# A minibinder against class I fumarate hydratase

Target, an aerobic class I fumarate hydratase from the Terrabacteria group (possibly a single domain): MIEINTPFNENILSNLKPFDRVLITGIIYMARDQAHKKMKEEGIPFNIKGQCIYHCGPSEARDNMIIGSAGPTSSYRMNAYMPYLFDKGLKAFIGKGKVEDSVIESMIRNKCVYFGAIGGLGAKLSKCIKKQNIIAYENLGTEALREIYVEKFPAIVIINSNGESIYERDRDNNE

Starting binder, 67 residues: DDPFFQFSEDMQEQLELYKWVYPDLTDEESQAFFDEAEARLSEREIRNFRRHMRREYGRDFERRYRR

Here is the predicted structure of the unmutated complex.
Amino acid sequence: MIEINTPFNENILSNLKPFDRVLITGIIYMARDQAHKKMKEEGIPFNIKGQCIYHCGPSEARDNMIIGSAGPTSSYRMNAYMPYLFDKGLKAFIGKGKVEDSVIESMIRNKCVYFGAIGGLGAKLSKCIKKQNIIAYENLGTEALREIYVEKFPAIVIINSNGESIYERDRDNNE
Amino acid sequence: DDPFFQFSEDMQEQLELYKWVYPDLTDEESQAFFDEAEARLSEREIRNFRRHMRREYGRDFERRYRR
């Protein structure tokens, strides 16, 4: 298990391997479909260099909750935007599901990592989120762009900065 | 016969995540994972999912999967 802190740099990310288990602490950004579209069309409204985007639109928070249920959405829907964001300095994203080869190619040239988050556990994942602020696109509601602070957010390396992927591995040798 | 490699790549990554976090999950949290995992599966895929989970987790799966 590897504890890593945002913002990321090549030194933090370069030794990660597929199936590595990480606990992420620090500032990350939360966005899904409409926020990605807005960033590409209108420009990126935060300093993206070294940052990580979590593909998520949380449910509405109840009284005294920092944030509602915050499970991952399918990263496939954001594929068209990811090369642009990596070329602007994004270093990682968290989501679930397979991504297109063009995304993988852009990750390799920019030395980026794709982390998978567990589905169905949005309530548990939201407990890792200690602060949140909507920083853009407030009219998008659940799809607003958020800055969040996470502590020990559990994720797994799906594709590393060299393009090595869990999709190309058989079972763990520890069987 | 383990059906793991017959699952979609999305499901394989989710099963690996569950394997890691499962010791720290409550029964209700495990059930939420199972509900999400099964939400888009056919009846055949659900049977394969349950067979895999029983093979991997045995009585711990049975205890947590009380639907």

The site combined target strands carrying F19, R21 to L23, K96 and P154 to I158, a loop from I118 to L121, and the helical residues K124, I166 and Y167. The binder's first helix lay across the strands, while its second met the loop, K96 and K124. Nothing was measured: all structures and outcomes here were computed predictions. Each candidate was compared with its parent sequence, the best design up to that point.

## The first helix near target Y167

The first candidate changed E to K at position 9, and computed binding stayed level. Either side chain rested against target Y167, suggesting that charge mattered little here. The starting design remained the parent sequence.

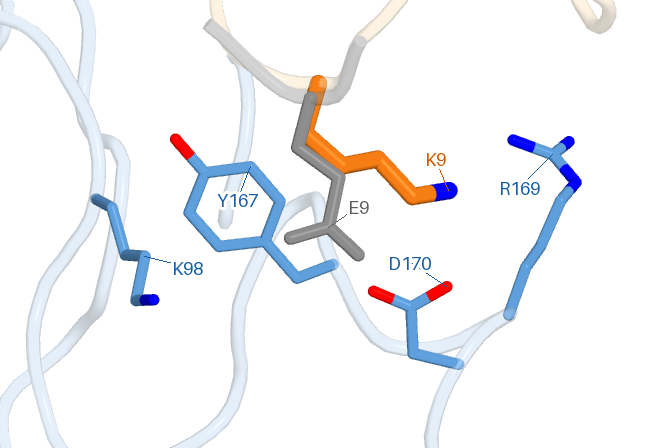
E to K at position 9 near target K98, Y167, R169 and D170, with the old side chain gray, the new one orange and target residues blue. Only one of the repeated predictions is pictured each time, with dashes for its possible hydrogen bonds; a bond that most other predictions lack is treated as absent in the text.

With D to S at position 10 and E to M at position 16, computed binding was about the same, and neither was kept. Serine lost the aspartate's hydrogen bond to the target's K98 backbone, while methionine traded target F19 for I166. The contacts did not explain why these losses cost so little.

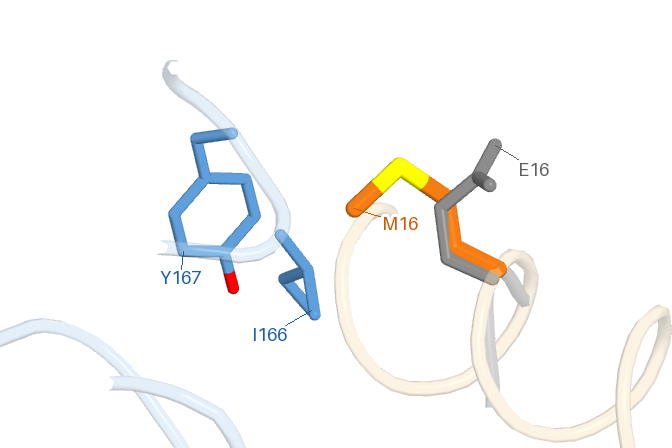
E to M at position 16 near target I166 and Y167, with the old binder laid onto the new pose.

Changing E to V at position 13 sent computed binding up sharply. Glutamate had touched target K96 and I158 and hydrogen-bonded to Y167 and the G97 backbone. Valine instead nestled among target I156, I158, I166 and Y167, and binder D10 gained a hydrogen bond to Y167. Burying a charge in such nonpolar surroundings had probably cost more than its hydrogen bonds repaid. This candidate became the parent sequence.

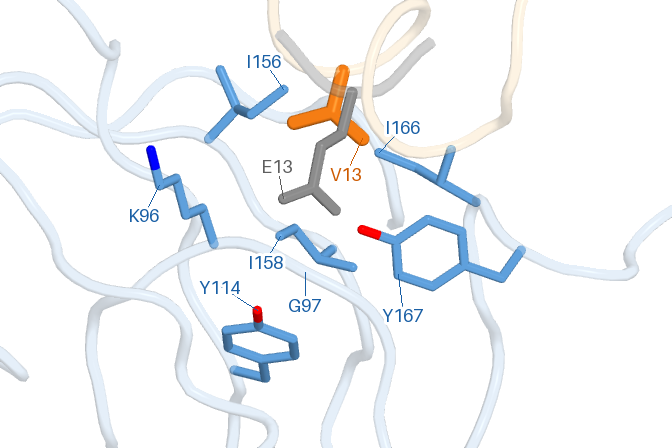
E to V at position 13 among target K96, G97, I156, I158, I166 and Y167.

## Around target K96, the central loop and K124

The next candidate combined E to P at position 9 with E to Y at position 36, and computed binding went up. Proline kept the contact with target Y167 but lost a hydrogen bond to the E168 backbone. In the second helix, tyrosine stayed against target G119 and G120 and replaced a salt bridge to K96 with a hydrogen bond. A flat ring may suit the exposed backbone of glycines, although neither substitution was tested alone. Both were carried forward.

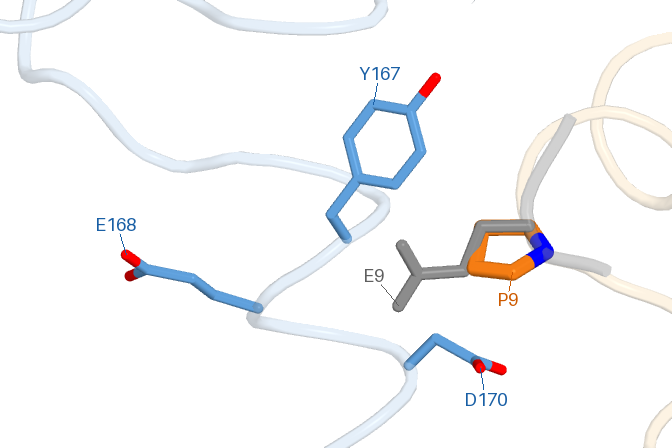
E to P at position 9 beside target Y167, E168 and D170.

After F to G at position 4 and V to L at position 21, computed binding went up again. Position 4, in a binder loop, had no lasting target contact in either form. Leucine kept valine's contact with target P154 and also reached I118. That longer nonpolar reach offered a plausible explanation, though the two effects were not separated. Both entered the parent sequence.

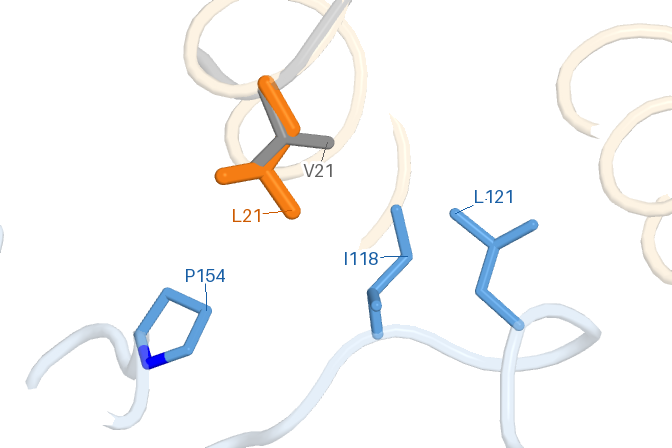
V to L at position 21 near target I118, L121 and P154.

Pairing D to P at position 24 with E to I at position 29 drove computed binding far down. The backbone of binder D24 had hydrogen-bonded to target K124, and E29 had formed a salt bridge with that lysine while touching L121. Neither replacement held a steady contact, and binder L25 and F33 also came away from the target. This whole flank appeared to have loosened, and the pair was dropped.

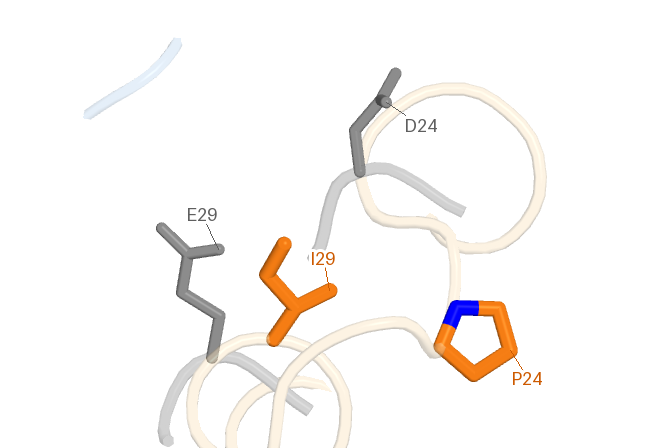
E to I at position 29 and D to P at position 24, with the old binder laid onto the new pose.

For D to I at position 10 together with Q to F at position 14, computed binding went down steeply. Binder D10 had hydrogen-bonded to target Y167, and binder Q14 to the backbone of A117 and G119. Their nonpolar replacements could form no such bonds and only grazed the target. Leaving those polar groups without partners was a likely cost. The parent sequence was retained.

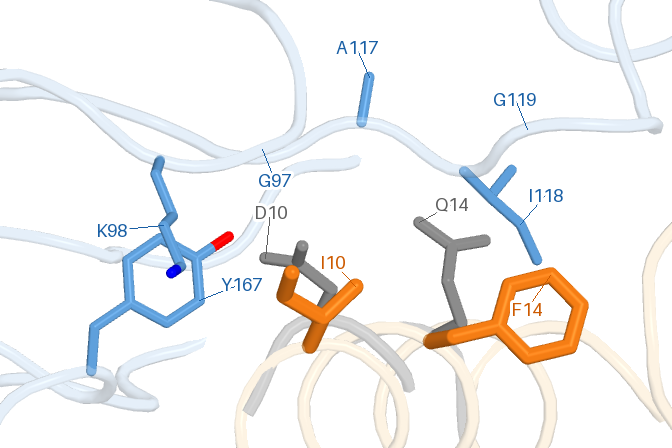
D to I at position 10 and Q to F at position 14 near target G97, K98, A117, G119 and Y167.

A candidate with E to D at position 29 and Y to K at position 36 took computed binding down by a large margin. The shorter aspartate lost the salt bridge to target K124, and binder D24 and L25 lost their hold there too. Lysine kept target G120 but gave up G119 and the hydrogen bond to K96, whose positive charge may have repelled it. Neither substitution was kept.

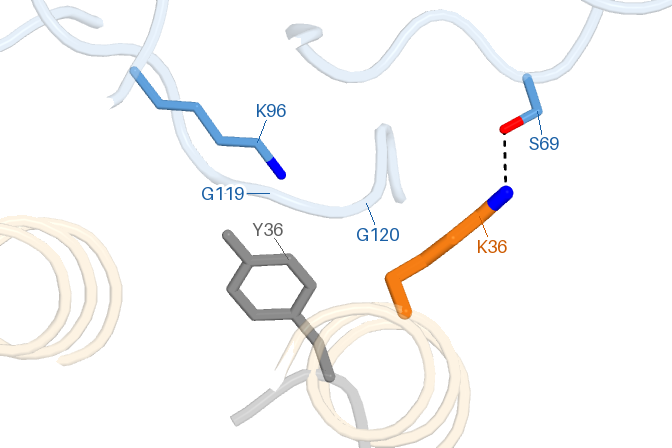
Y to K at position 36 near target S69, K96, G119 and G120.

## The strand surface and its borders

When L was changed to Y at position 17, computed binding went down. Leucine had sat against target A117, I118, A155 and I156. Tyrosine kept these neighbors and added a hydrogen bond to the G116 backbone, while binder D24 lost its bond to target K124. The larger ring may have nudged the helix out of place, so leucine's fit was probably better. It stayed.

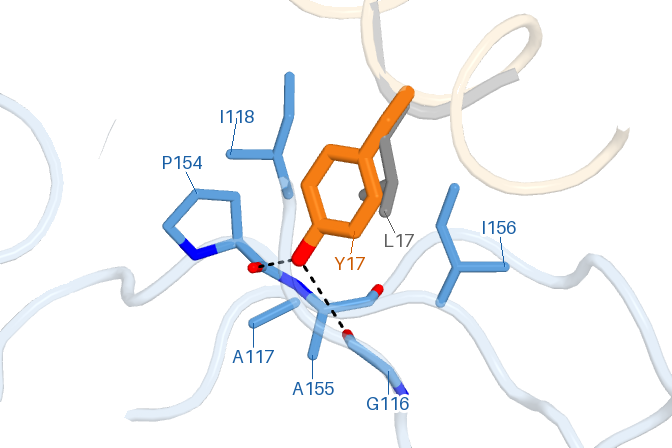
L to Y at position 17 among target G116 to I118 and P154 to I156.

Substituting Q to F at position 12 and L to E at position 25 brought computed binding down sharply. Phenylalanine settled against target F19 and I166, where glutamine had only brushed F19. In the binder's connecting loop, however, glutamate lost leucine's contacts with target L121 and K124, and elsewhere binder D10 let go of Y167. These losses presumably outweighed the added ring, and the candidate was set aside.

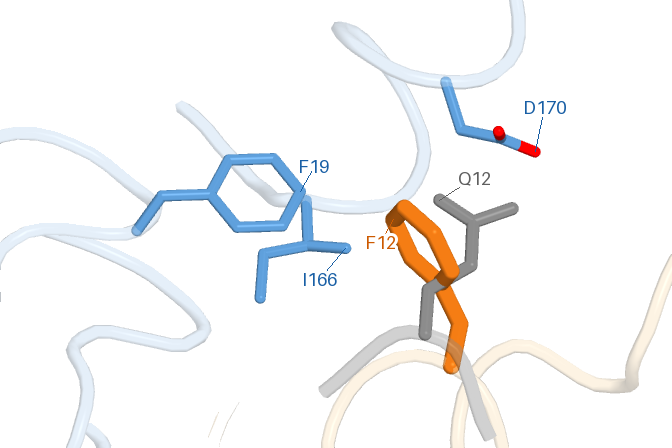
Q to F at position 12 near target F19, I166 and D170.

With L to M at position 21 and E to D at position 29, computed binding held steady, leaving the parent sequence unchanged. Methionine covered target I118 and P154 as leucine had. Aspartate lost target L121 but this time kept the K124 salt bridge. Its tolerance here suggested that the earlier large drop owed more to lysine at position 36, or to that combination.

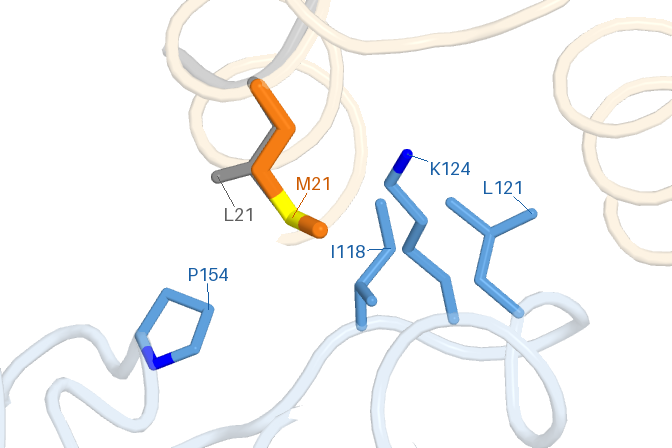
L to M at position 21 near target I118, L121, K124 and P154.

Next came L to F at position 17 and F to L at position 33, and computed binding went down. Binder F17 added target G116 and P154 to leucine's contacts, whereas L33 no longer reached I118. Either could have been responsible, but both aromatic replacements at position 17 had now accompanied a decline, consistent with limited room. The pair was discarded.

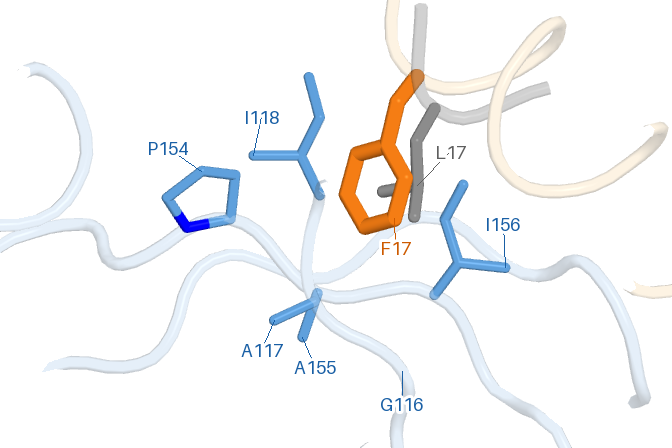
L to F at position 17 among target G116 to I118 and P154 to I156.

## The perimeter of the site

Changing Y to F at position 36 and R to E at position 40 left computed binding essentially unchanged. Phenylalanine lay against target K96, G119 and G120 without the hydrogen bond, hinting that the ring mattered more than the hydroxyl. Glutamate removed a positive charge near K96 but scarcely reached that lysine. Neither was carried forward.

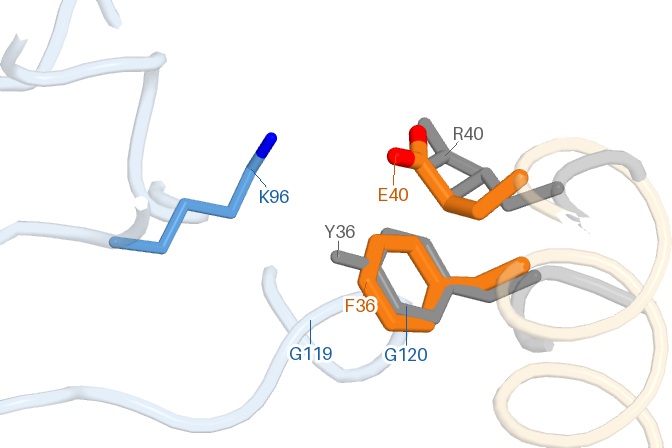
Y to F at position 36 and R to E at position 40 near target K96, G119 and G120.

After W to F at position 20, computed binding was much as before. The smaller ring lost target A155 and I156 but still covered M1, R21 to L23 and P154, which was apparently enough. The parent sequence kept tryptophan.

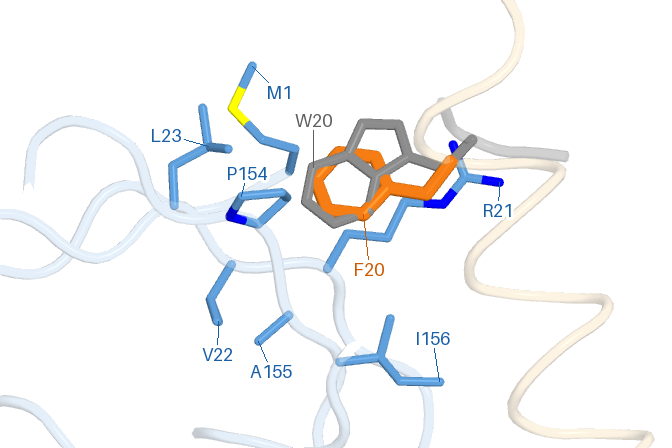
W to F at position 20 near target M1, R21 to L23 and P154 to I156.

The combination of F to I at position 33 and R to Y at position 40 sent computed binding far down. Isoleucine touched target L121 instead of I118, tyrosine found no stable partner, and binder D24 lost its backbone bond to target K124. Both candidates that replaced F33 had lost its I118 contact and declined, suggesting a role for the ring, although each carried another substitution. This pair was not kept.

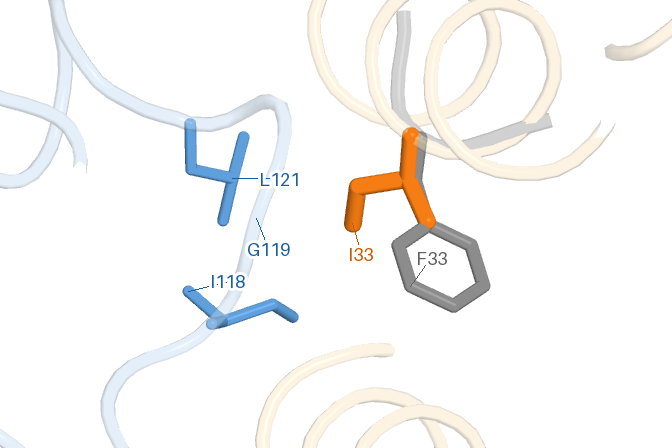
F to I at position 33 near target I118, G119 and L121.

With P to Y at position 9, computed binding stayed level, and proline remained. Tyrosine leaned on target Y167, as glutamate, lysine and proline had, so this contact seemed to demand little of the side chain.

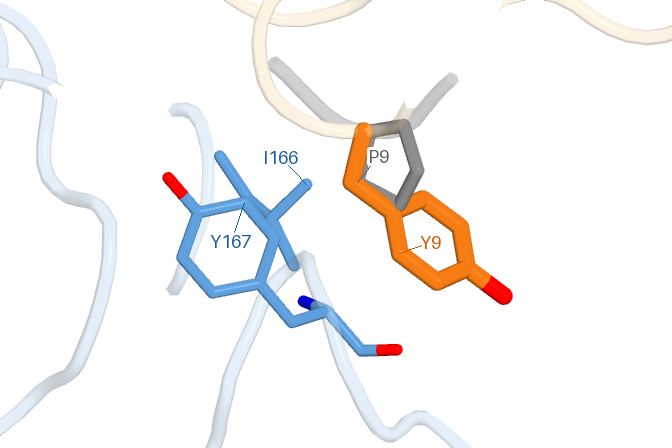
P to Y at position 9 beside target I166 and Y167.

## The whole interface

The best design was the fifth candidate, carrying F to G at position 4, E to P at 9, E to V at 13, V to L at 21 and E to Y at 36. Its computed binding was far above that of the start, and its interface was predicted with confidence.

Final binder: DDPGFQFSPDMQVQLELYKWLYPDLTDEESQAFFDYAEARLSEREIRNFRRHMRREYGRDFERRYRR

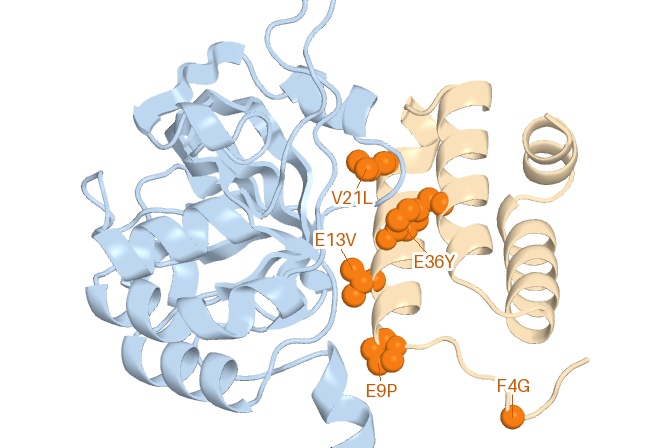
The final complex, with the target pale blue, the binder pale orange and side chains that differ from the start as orange spheres.

The predictions favored a nonpolar face on the binder's first helix: valine at 13, the clearest single gain, leucine at 17, an aromatic ring at 20, and leucine or methionine at 21. Beside it, they favored keeping the hydrogen-bonding pair D10 and Q14, while position 9 was permissive.

Along the binder's loop and second helix, where the evidence came from paired substitutions, they favored leucine at 25 and an acid at 29 against target K124, phenylalanine at 33 against I118, and an aromatic ring at 36 over G119 and G120. The choices to avoid, by these predictions, were glutamate at 13 and a bulky ring at 17, and probably also lysine facing target K96 or any substitution that loosened the flank around target L121 and K124.